# Substitutions in an antibody Fv against ribosome-binding factor A

Target, ribosome-binding factor A from Calditerrivibrio nitroreducens: MKKETFRDRRVGELLKEEISRIVQYEVKNPNIHGLIITDVVVTKDLSLARVYIRSFDGTDMEVLRQELDLAKNFIYSKLKKSIKIKKVPSLSFFVDNTLDYASKIEELLKQVKQQD

Starting Fv: VH: EVKLHQSGAELVNPGASVKISCKAPGYTSTSSIYEWVKQRPGHGLEWIGEIIASSGETNYNEKFKDKATFTADTSSNTAYMQLSSLTSDDSAVYYCAKGLLNYWGQGTTVTVSS VL: DIELTQSPSSMYASLGERVTITCKASQDIDGYLNWFQQKPGKSPKTLIYHADNLDDGVPSRFSGSGSGQDYSLIISSLEFEDMGIYYCLQDYSDPFTFGGGTKLELK

Backbone model:
């Protein structure tokens, strides 16, 4: 697998943060809940962003992906208003099938409960 | 809107180390990229480098590779820069910033005594 | 490293005057050029990102232009609050680099 440049990494991290916020606070869809964005992989020309998701509450991840895809234009519209990059990549949503991510989600949830 | 708060001014001896903190109050905005910038009279502004807080991945300006070390604590929304082996050339104001230099801290003055 | 050359290094201008500050890059940077304002005792503040995009809350008298190697910051009608030092920054390639600054003083 080819190592991404740091520009791709920077844009991916900015998108991950801002998409997470938009989905959590601005998307008004009762079918979208209990998801975490695990990674955003941006193409070298910054034209496309692959957004990977997992469920932490047992919701069917393909259902979440489909609901996010339906909300794609709304999410993109919000990104264009809030993220200060030259070109906002087009979004595509994917289920994250990485085996070890469930362990990472458990660690994150433990840290949140210890924080008040 | 977003305000970064940096640790206070430092007066230190040559050869010592100093660790500057940079706290982001936007805890729901888990901005994961912190930039560090040095400002000295006569030398303008210099980009020191950056850290992706979520992964710990760093990207240093080669000029500062042996001088600065970045760390971050995502649970407290705080980034850190340690400056080592201090000399008079390290006396400066140091800024942290987020969002690719769109949100800046107030600066931390480091004075290395001679 | 990409060198940014700002001109002028300092200047005096009158209220209401049109001010132009230039920034020349040592290579084509494809519009990855940002402008910052720093007032005495304060941290830098973004004015323009990516050549010609006005940042939120920045007065409309500020504008940016340019492409390739040549970029400009324009203040259409100078006001008292515009005194300070202006910097350009390229974020096209690592390391990010700043111009030398332009000190703007009111007559």
């Amino acid at each position: 697998m080819k190592k991404e440049t740091f520009r791709d990494r920077r844009v991916g991290e900015l998108l991950k943060e801002e998409i997470s916020r938009i989905v959590q606070y601005e998307v008004k869809n009762p079918n979208i809940h209990g998801l975490i964005i695990t990674d955003v992989v941006v193409t070298k020309d910054l034209s496309l962003a692959r957004v990977y998701i997992r469920s932490f509450d047992g919701t069917d991840m393909e259902v979440l992906r489909q609901e996010l895809d339906l909300a794609k234009n709304f999410i993109y519209s919000k990104l264009k208003k809030s993220i200060k990059i030259k070109k906002v990549p087009s979004l595509s949503f994917f289920v994250d099938n990485t085996l070890d991510y469930a362990s990472k989600i458990e660690e994150l949830l433990k840290q949140v409960k210890q924080q008040d | 809107e977003v305000k970064l708060h940096q640790s206070g001014a430092e007066l230190v001896n040559p050869g010592a180390s100093v660790k500057i903190s940079c706290k982001a109050p936007g805890y729901t905005s888990t901005s994961s990229i912190y930039e560090w910038v040095k400002q000295r009279p006569g030398h303008g502004l210099e980009w020191i480098g950056e850290i992706i807080a979520s992964s710990g991945e760093t990207n240093y300006n080669e000029k500062f590779k042996d001088k600065a070390t970045f760390t971050a604590d995502t649970s407290s929304n705080t980034a850190y820069m340690q400056l080592s082996s201090l000399t008079s050339d390290d006396s400066a104001v140091y800024y942290c910033a987020k969002g690719l230099l769109n949100y800046w801290g107030q600066g931390t003055t480091v004075t290395v005594s001679s | 490293d990409i060198e940014l050359t700002q001109s002028p290094s300092s200047m005096y201008a009158s209220l209401g005057e049109r001010v132009t500050i230039t920034c020349k890059a040592s290579q084509d940077i494809d519009g990855y050029l940002n402008w910052f304002q720093q007032k005495p005792g304060k941290s830098p503040k973004t004015l323009i990102y990516h050549a010609d995009n006005l940042d939120d809350g920045v007065p409309s008298r500020f504008s940016g232009s340019g492409s390739g190697q040549d970029y400009s910051l324009i203040i259409s009608s100078l006001e008292f609050e515009d005194m300070g030092i202006y910097y350009c920054l390229q974020d096209y390639s690592d390391p990010f680099t700043f111009g030398g600054g332009t000190k703007l003083e009111l007559k």

Binder residues carry the prefix H: (heavy chain) or L: (light chain), and unprefixed residues belong to the target. Numbering is sequential along each chain, not by an antibody scheme.

The site combined a charged helical surface (R7, R9, R10, E13, L14, K16, E17) with the neighbouring F6 and a lysine-rich loop from I83 to K87. At the start, the heavy chain covered F6 and much of the helix, the light chain met R7 and the loop, and both converged on R10.

All structures and binding outcomes here were computed, not measured. Each candidate was made from the best design so far, called the template, and compared with it.

## Candidate 1: H:I52V + L:D94A

The modelled interaction was essentially unchanged. In CDR-H2, H:I52 had rested against F6, R9 and E13, whereas the shorter valine reached only E13. Alanine removed the L:D94 salt bridge to R10. The pose shifted and heavy-chain contacts with F6 disappeared, but H:E35 paired with R10, possibly compensating.

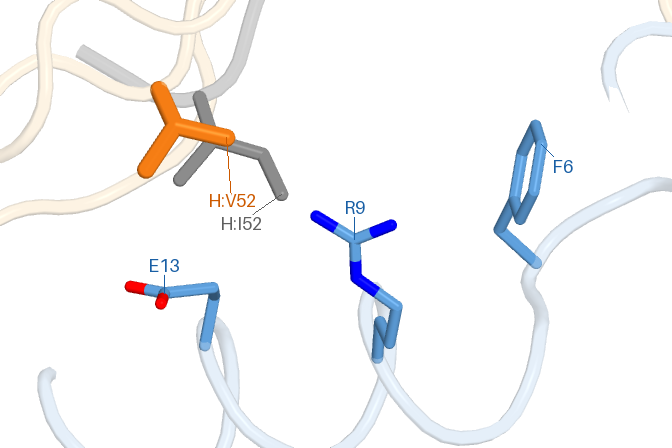
H:I52V beside F6, R9 and E13, with the old side chain gray, the new one orange and target residues blue. Each close-up shows one of several predicted models, with close polar atoms joined by dashes; a bond that most other predictions lack is treated as absent in the text.

## Candidate 2: L:Y92H + L:S93L

This CDR-L3 pair had a neutral predicted effect. L:92 only grazed R7 with either ring, and L:93 made no lasting contact before or after, which may explain the tolerance. Elsewhere, L:D30 and L:Y32 released K86, while H:S32 gained a hydrogen bond to E17.

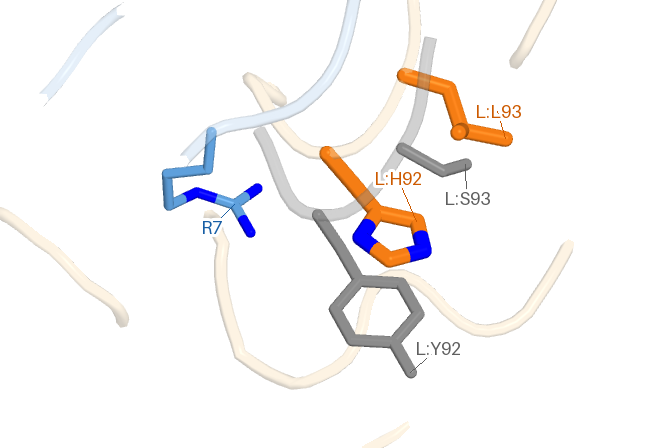
L:Y92H + L:S93L, shown with R7.

## Candidate 3: H:T30N + H:S31D

The modelled interaction got weaker. In CDR-H1, H:30 stayed clear of the target. H:S31 had only brushed E17, and the aspartate formed a salt bridge with K16 but also lay close to E13. Repulsion between the carboxylates may have outweighed the new pairing.

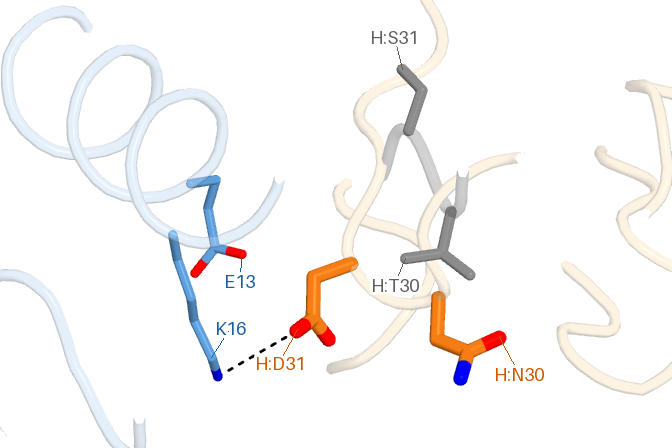
H:T30N + H:S31D with E13 and K16, the old binder overlaid on the new pose.

## Candidate 4: H:T58V + L:Y49N

Predicted binding held level. Asparagine at framework position L:49 lay against K84 as tyrosine had, suggesting that this contact did not require a ring. H:58 lost its faint touch on F6, and H:E50 and H:I52 also came off that residue.

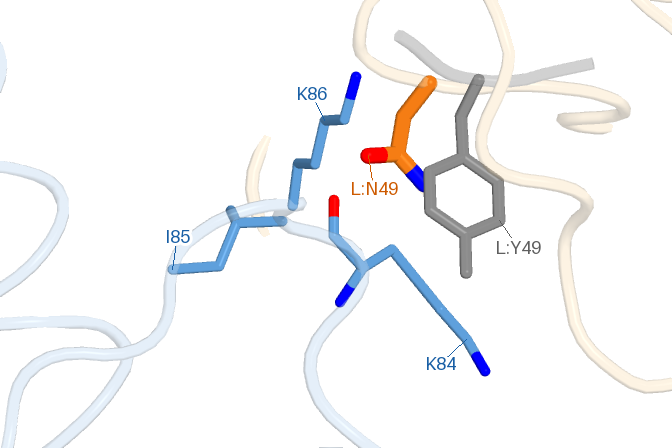
L:Y49N next to K84, I85 and K86.

## Candidate 5: H:T30S + L:D30L

The predicted effect was negative. H:30 again did not engage the target. In CDR-L1, leucine lost the salt bridge and backbone hydrogen bond that L:D30 had made with K86, and L:H50 let go of I85 and the K86 backbone. Since candidate 2 had tolerated losing those L:D30 contacts, the wider loosening of the loop may have mattered more.

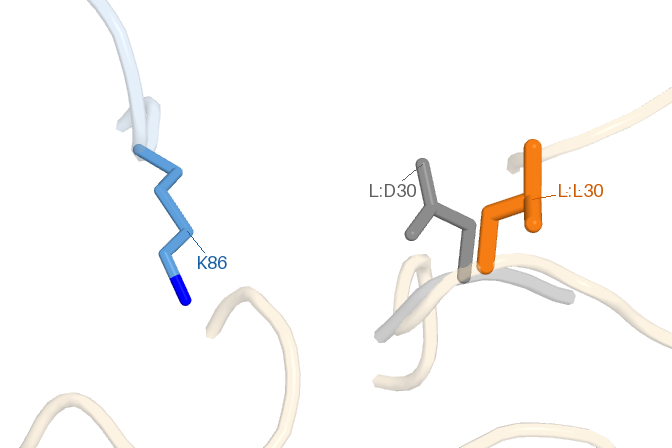
L:D30L, shown with K86.

## Candidate 6: H:S32L + L:D91E

These substitutions left the modelled interaction about where it was. H:32 remained at the margin of E13 despite the bulkier leucine. L:D91 had made a backbone hydrogen bond to R7, which the glutamate merely skimmed. H:S31 settled against E17, while L:D30 lost its salt bridge to K86.

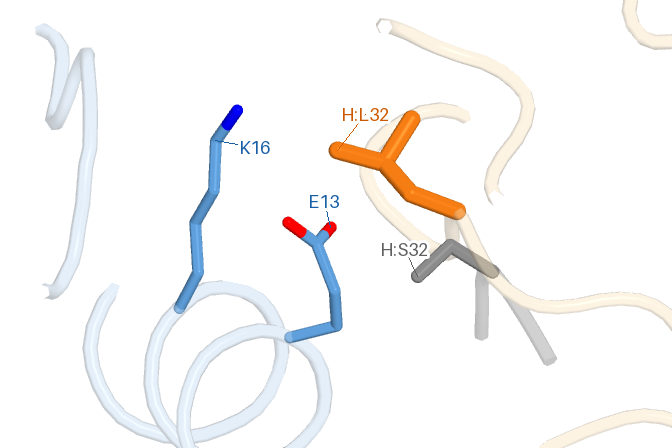
H:S32L near E13 and K16.

## Candidate 7: H:G99E + L:F96L

A weaker modelled interaction followed. In CDR-H3, H:G99 had scarcely reached L14, whereas the glutamate leaned on K84 and hydrogen-bonded to its backbone. In the shifted pose, L:96 exchanged R10 for F6, and L:D30 and L:Y32 lost K86. Aromatic rings suit arginine's flat, charged end, so losing L:F96 may have contributed.

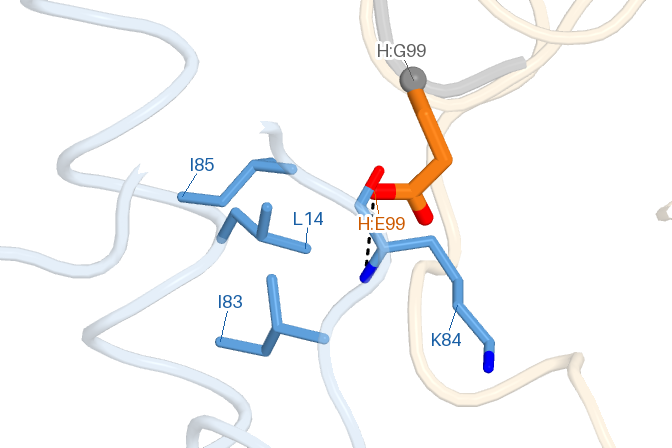
H:G99E with L14, I83, K84 and I85, the old binder overlaid on the new pose.

## Candidate 8: H:I52R + H:N59T

The predicted effect was strongly negative. H:I52 had contacted F6, R9 and E13, and H:N59 had lain against F6. The candidate could not be placed reliably, so its contacts were unknown. A long cation near R9 or a poorer fit around F6 could have been responsible.

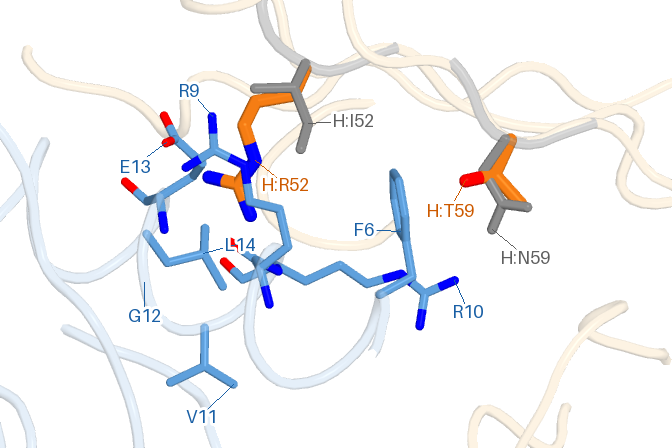
H:I52R + H:N59T overlaid on the template's pose, with F6 and the stretch from R9 to L14.

## Candidate 9: H:E57R + L:G31Y

The modelled interaction got stronger, and this candidate replaced the starting Fv as the template. L:G31 had hardly met K86, but tyrosine packed against it, plausibly giving the long lysine side chain a broad surface to rest on. H:R57 kept the F6 contact, although it traded a salt bridge with R9 for a nearby like charge. The tyrosine was easier to rationalise, but neither substitution was tested alone.

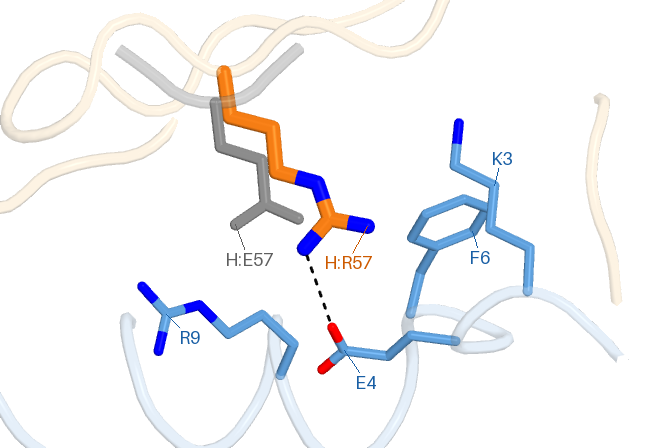
H:E57R among K3, E4, F6 and R9.

## Candidate 10: H:R57E + L:Y31D

Here the predicted effect was negative. H:E57 recovered its salt bridge to R9, and H:E50 and H:I52 returned to F6. L:D31, despite its complementary charge, made no stable contact with K86. Packing at L:31 may have been worth more than the restored bridge, though both positions had again changed together.

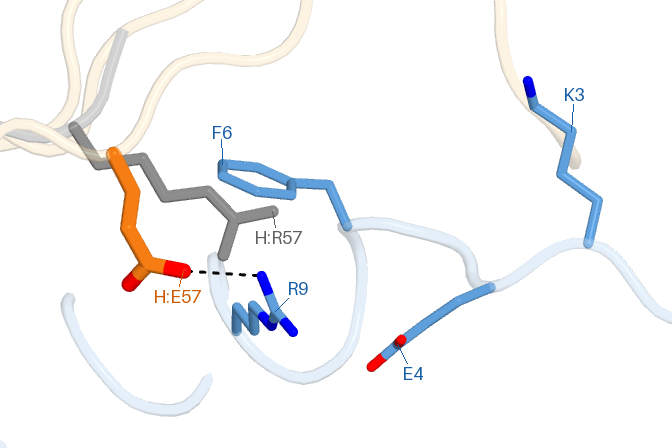
H:R57E among K3, E4, F6 and R9.

## Candidate 11: H:G99S + H:N102I

This CDR-H3 pair had a positive predicted effect and was carried forward into the template. H:S99 only brushed L14 and E17, and H:I102 lay against K84 as asparagine had. Nearby, H:I33 gained L14, while H:S32 and H:S54 hydrogen-bonded to E17 and E13, respectively. Isoleucine may have suited the lysine's hydrocarbon stem, or serine may have helped seat the heavy chain on the helix.

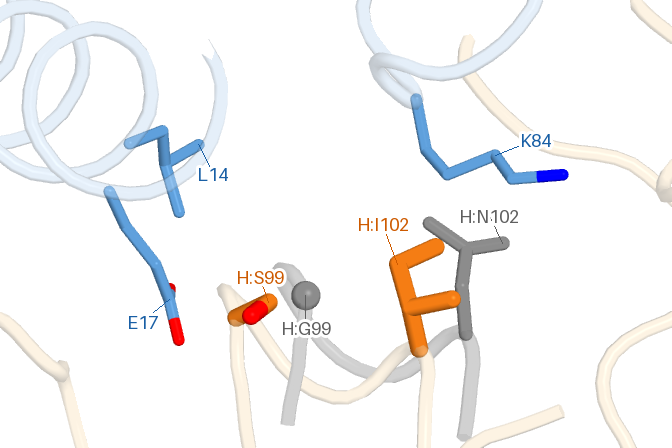
H:G99S + H:N102I with L14, E17 and K84.

## Candidate 12: L:D55T + L:D56G

The modelled interaction became far weaker. In the template, both CDR-L2 aspartates formed salt bridges with K84. Neither replacement carried a charge, and no dependable pose emerged, suggesting that the acidic pair had anchored the loop.

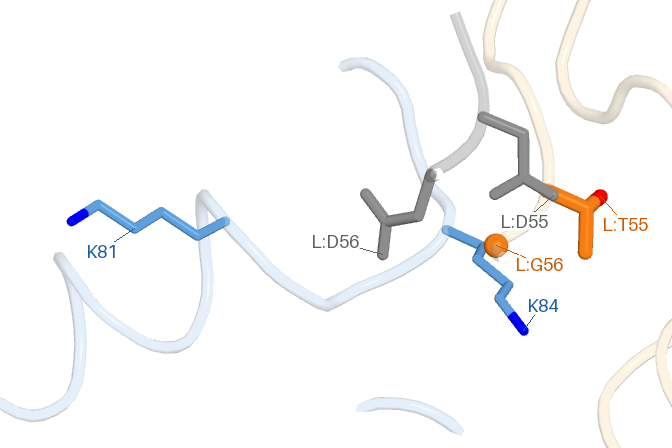
L:D55T + L:D56G with K81 and K84.

## Candidate 13: H:S31A + L:Y92F

Removing these two hydroxyls made little difference to predicted binding. H:A31 gave up serine's hydrogen bond to E13 but stayed against K16 and added E17. L:F92 kept the hydrogen bond to R7, which ran through the backbone and needed no hydroxyl.

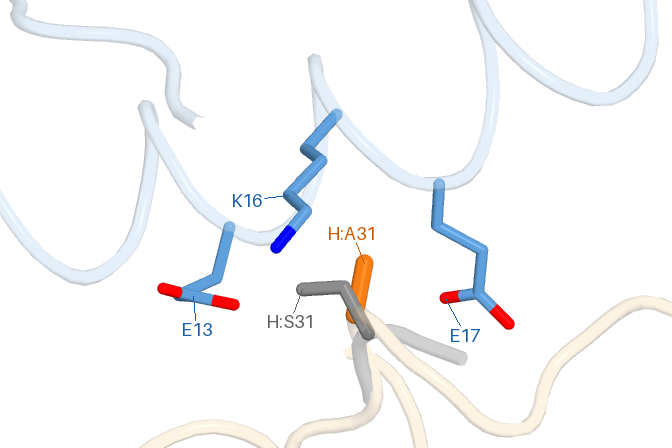
H:S31A with E13, K16 and E17, the old binder overlaid on the new pose.

## Candidate 14: H:N59K + L:Y49N

A large negative effect was predicted, and the pose was uncertain. H:N59 had touched F6, while L:Y49 had covered K84 and I85. Candidate 4 had tolerated L:Y49N, which cast suspicion on the lysine, although that result came from an earlier template.

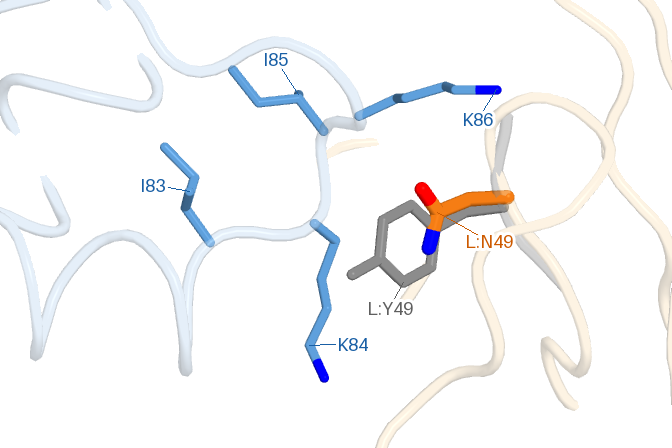
L:Y49N overlaid on the template's pose, with I83, K84, I85 and K86.

## Candidate 15: H:I33V + H:R57E

The modelled interaction weakened sharply. H:I33 had spanned R10, E13 and L14, but valine, one carbon smaller, retained only E13. H:E57 bridged to R9 and left F6, and L:Y49 and L:H50 came away from I85. Thinner packing on the helix was a plausible cause, but the reversion at H:57 could also have contributed.

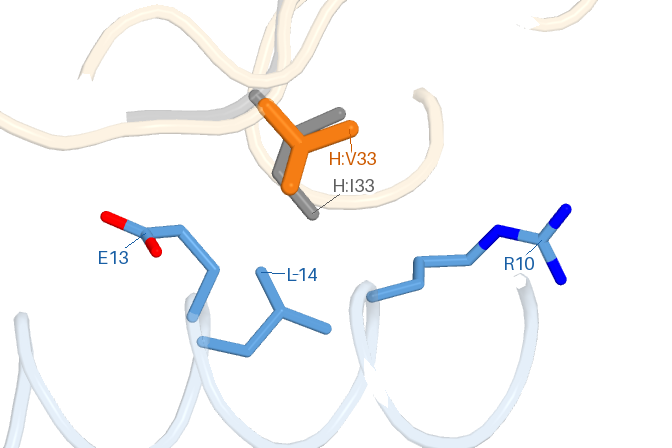
H:I33V beside R10, E13 and L14.

## Candidate 16: L:Y49D + L:F96I

The predicted effect was heavily negative. L:49 left K84 and I85 to pair with R7 and rest against K86, and L:96 moved from R10 to F6. As the pose shifted, H:I33 and H:E50 also lost their packing against R10. As in candidate 7, an aliphatic residue at L:96 accompanied a displaced binder, hinting that the ring helped position it.

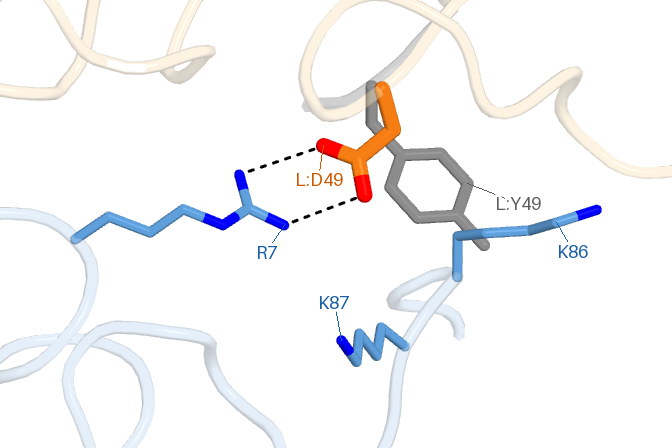
L:Y49D with R7, K86 and K87, the old binder overlaid on the new pose.

## Candidate 17: H:Y27W + H:N59R

This pair gave a much weaker modelled interaction, without a trustworthy pose. H:Y27 had been peripheral, just reaching Y25, whereas H:N59 had sat against F6. Threonine, lysine and arginine at H:59 had all accompanied large losses, suggesting a need for asparagine's shape or polarity beyond simply avoiding positive charge. Each, however, came with another substitution.

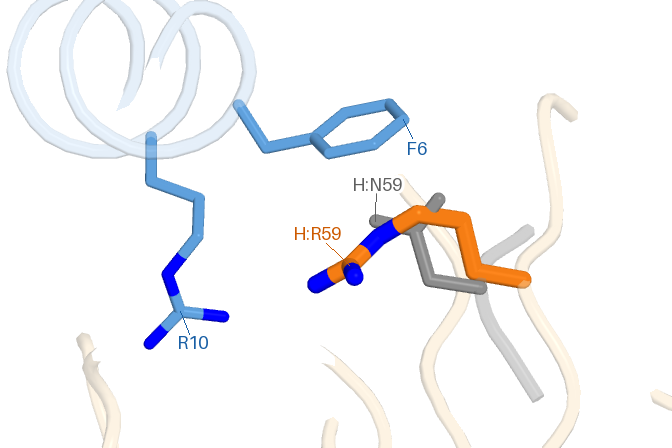
H:N59R with F6 and R10.

## Candidate 18: H:Y103P + L:Y32H

The modelled interaction was far weaker, and the binder's placement was unresolved. L:Y32 had lain against R7, and histidine offered a smaller ring. H:Y103 had only grazed K84, so its contacts explained little, but proline could have distorted the base of CDR-H3.

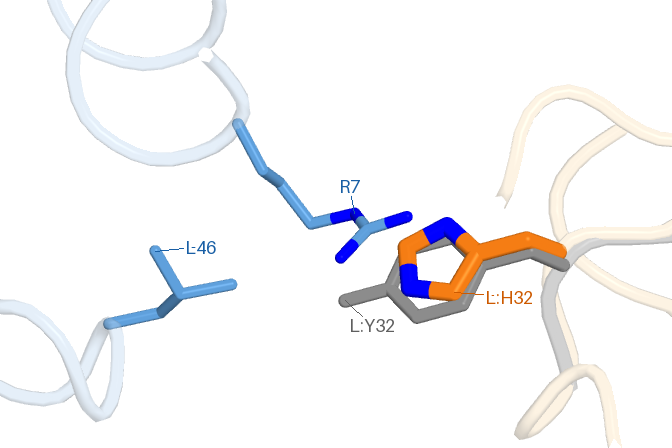
L:Y32H overlaid on the template's pose, with R7 and L46.

## The resulting design

Candidate 11 was the best overall, carrying H:E57R + H:G99S + H:N102I + L:G31Y. Its modelled interaction was far stronger than that of the starting Fv, and its interface was predicted with moderate confidence.

Final Fv: VH: EVKLHQSGAELVNPGASVKISCKAPGYTSTSSIYEWVKQRPGHGLEWIGEIIASSGRTNYNEKFKDKATFTADTSSNTAYMQLSSLTSDDSAVYYCAKSLLIYWGQGTTVTVSS VL: DIELTQSPSSMYASLGERVTITCKASQDIDYYLNWFQQKPGKSPKTLIYHADNLDDGVPSRFSGSGSGQDYSLIISSLEFEDMGIYYCLQDYSDPFTFGGGTKLELK

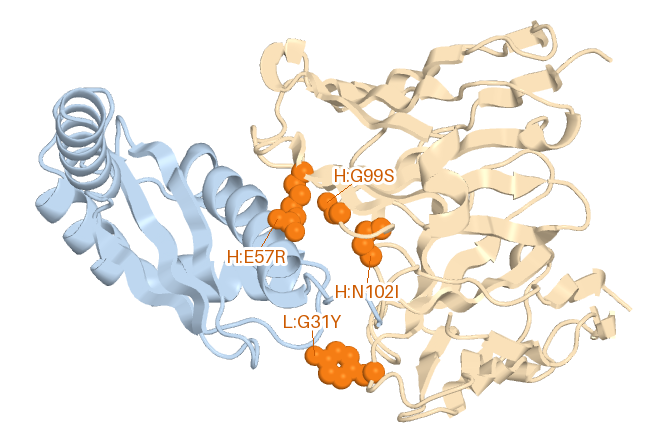
The whole final complex, with the target pale blue, the binder pale orange and side chains that differ from the start as orange spheres.

## What this target wants from a binder

On the lysine-rich loop, the predictions favored acidic partners combined with nonpolar packing. K84 took salt bridges from L:D55 and L:D56 while resting against H:I102 and L:Y49. K86 paired with L:D52 and met the rings of L:Y31 and L:H50.

On the helix, they favored full-sized hydrophobic side chains ringed by polar ones. H:I33 and H:L100 covered R10 and L14, with aromatic L:F96 and acidic H:E50 and L:D94 also around R10, although L:D94 appeared replaceable. L:Y32 met R7, serines at H:32 and H:54 bonded to the target's glutamates, and H:K98 paired with E17. The preferred design also had a small residue at H:99, and H:N59 and H:R57 beside F6.

Because substitutions came in pairs, single-position lessons remained inferences. The predictions argued against neutralising L:D55 and L:D56 together, shortening H:I33, removing the L:F96 ring, replacing H:N59 or putting proline at H:103. They also discouraged adding acids merely because the site was basic: H:S31D, H:R57E and L:Y49D each formed a salt bridge in a candidate whose modelled interaction got weaker.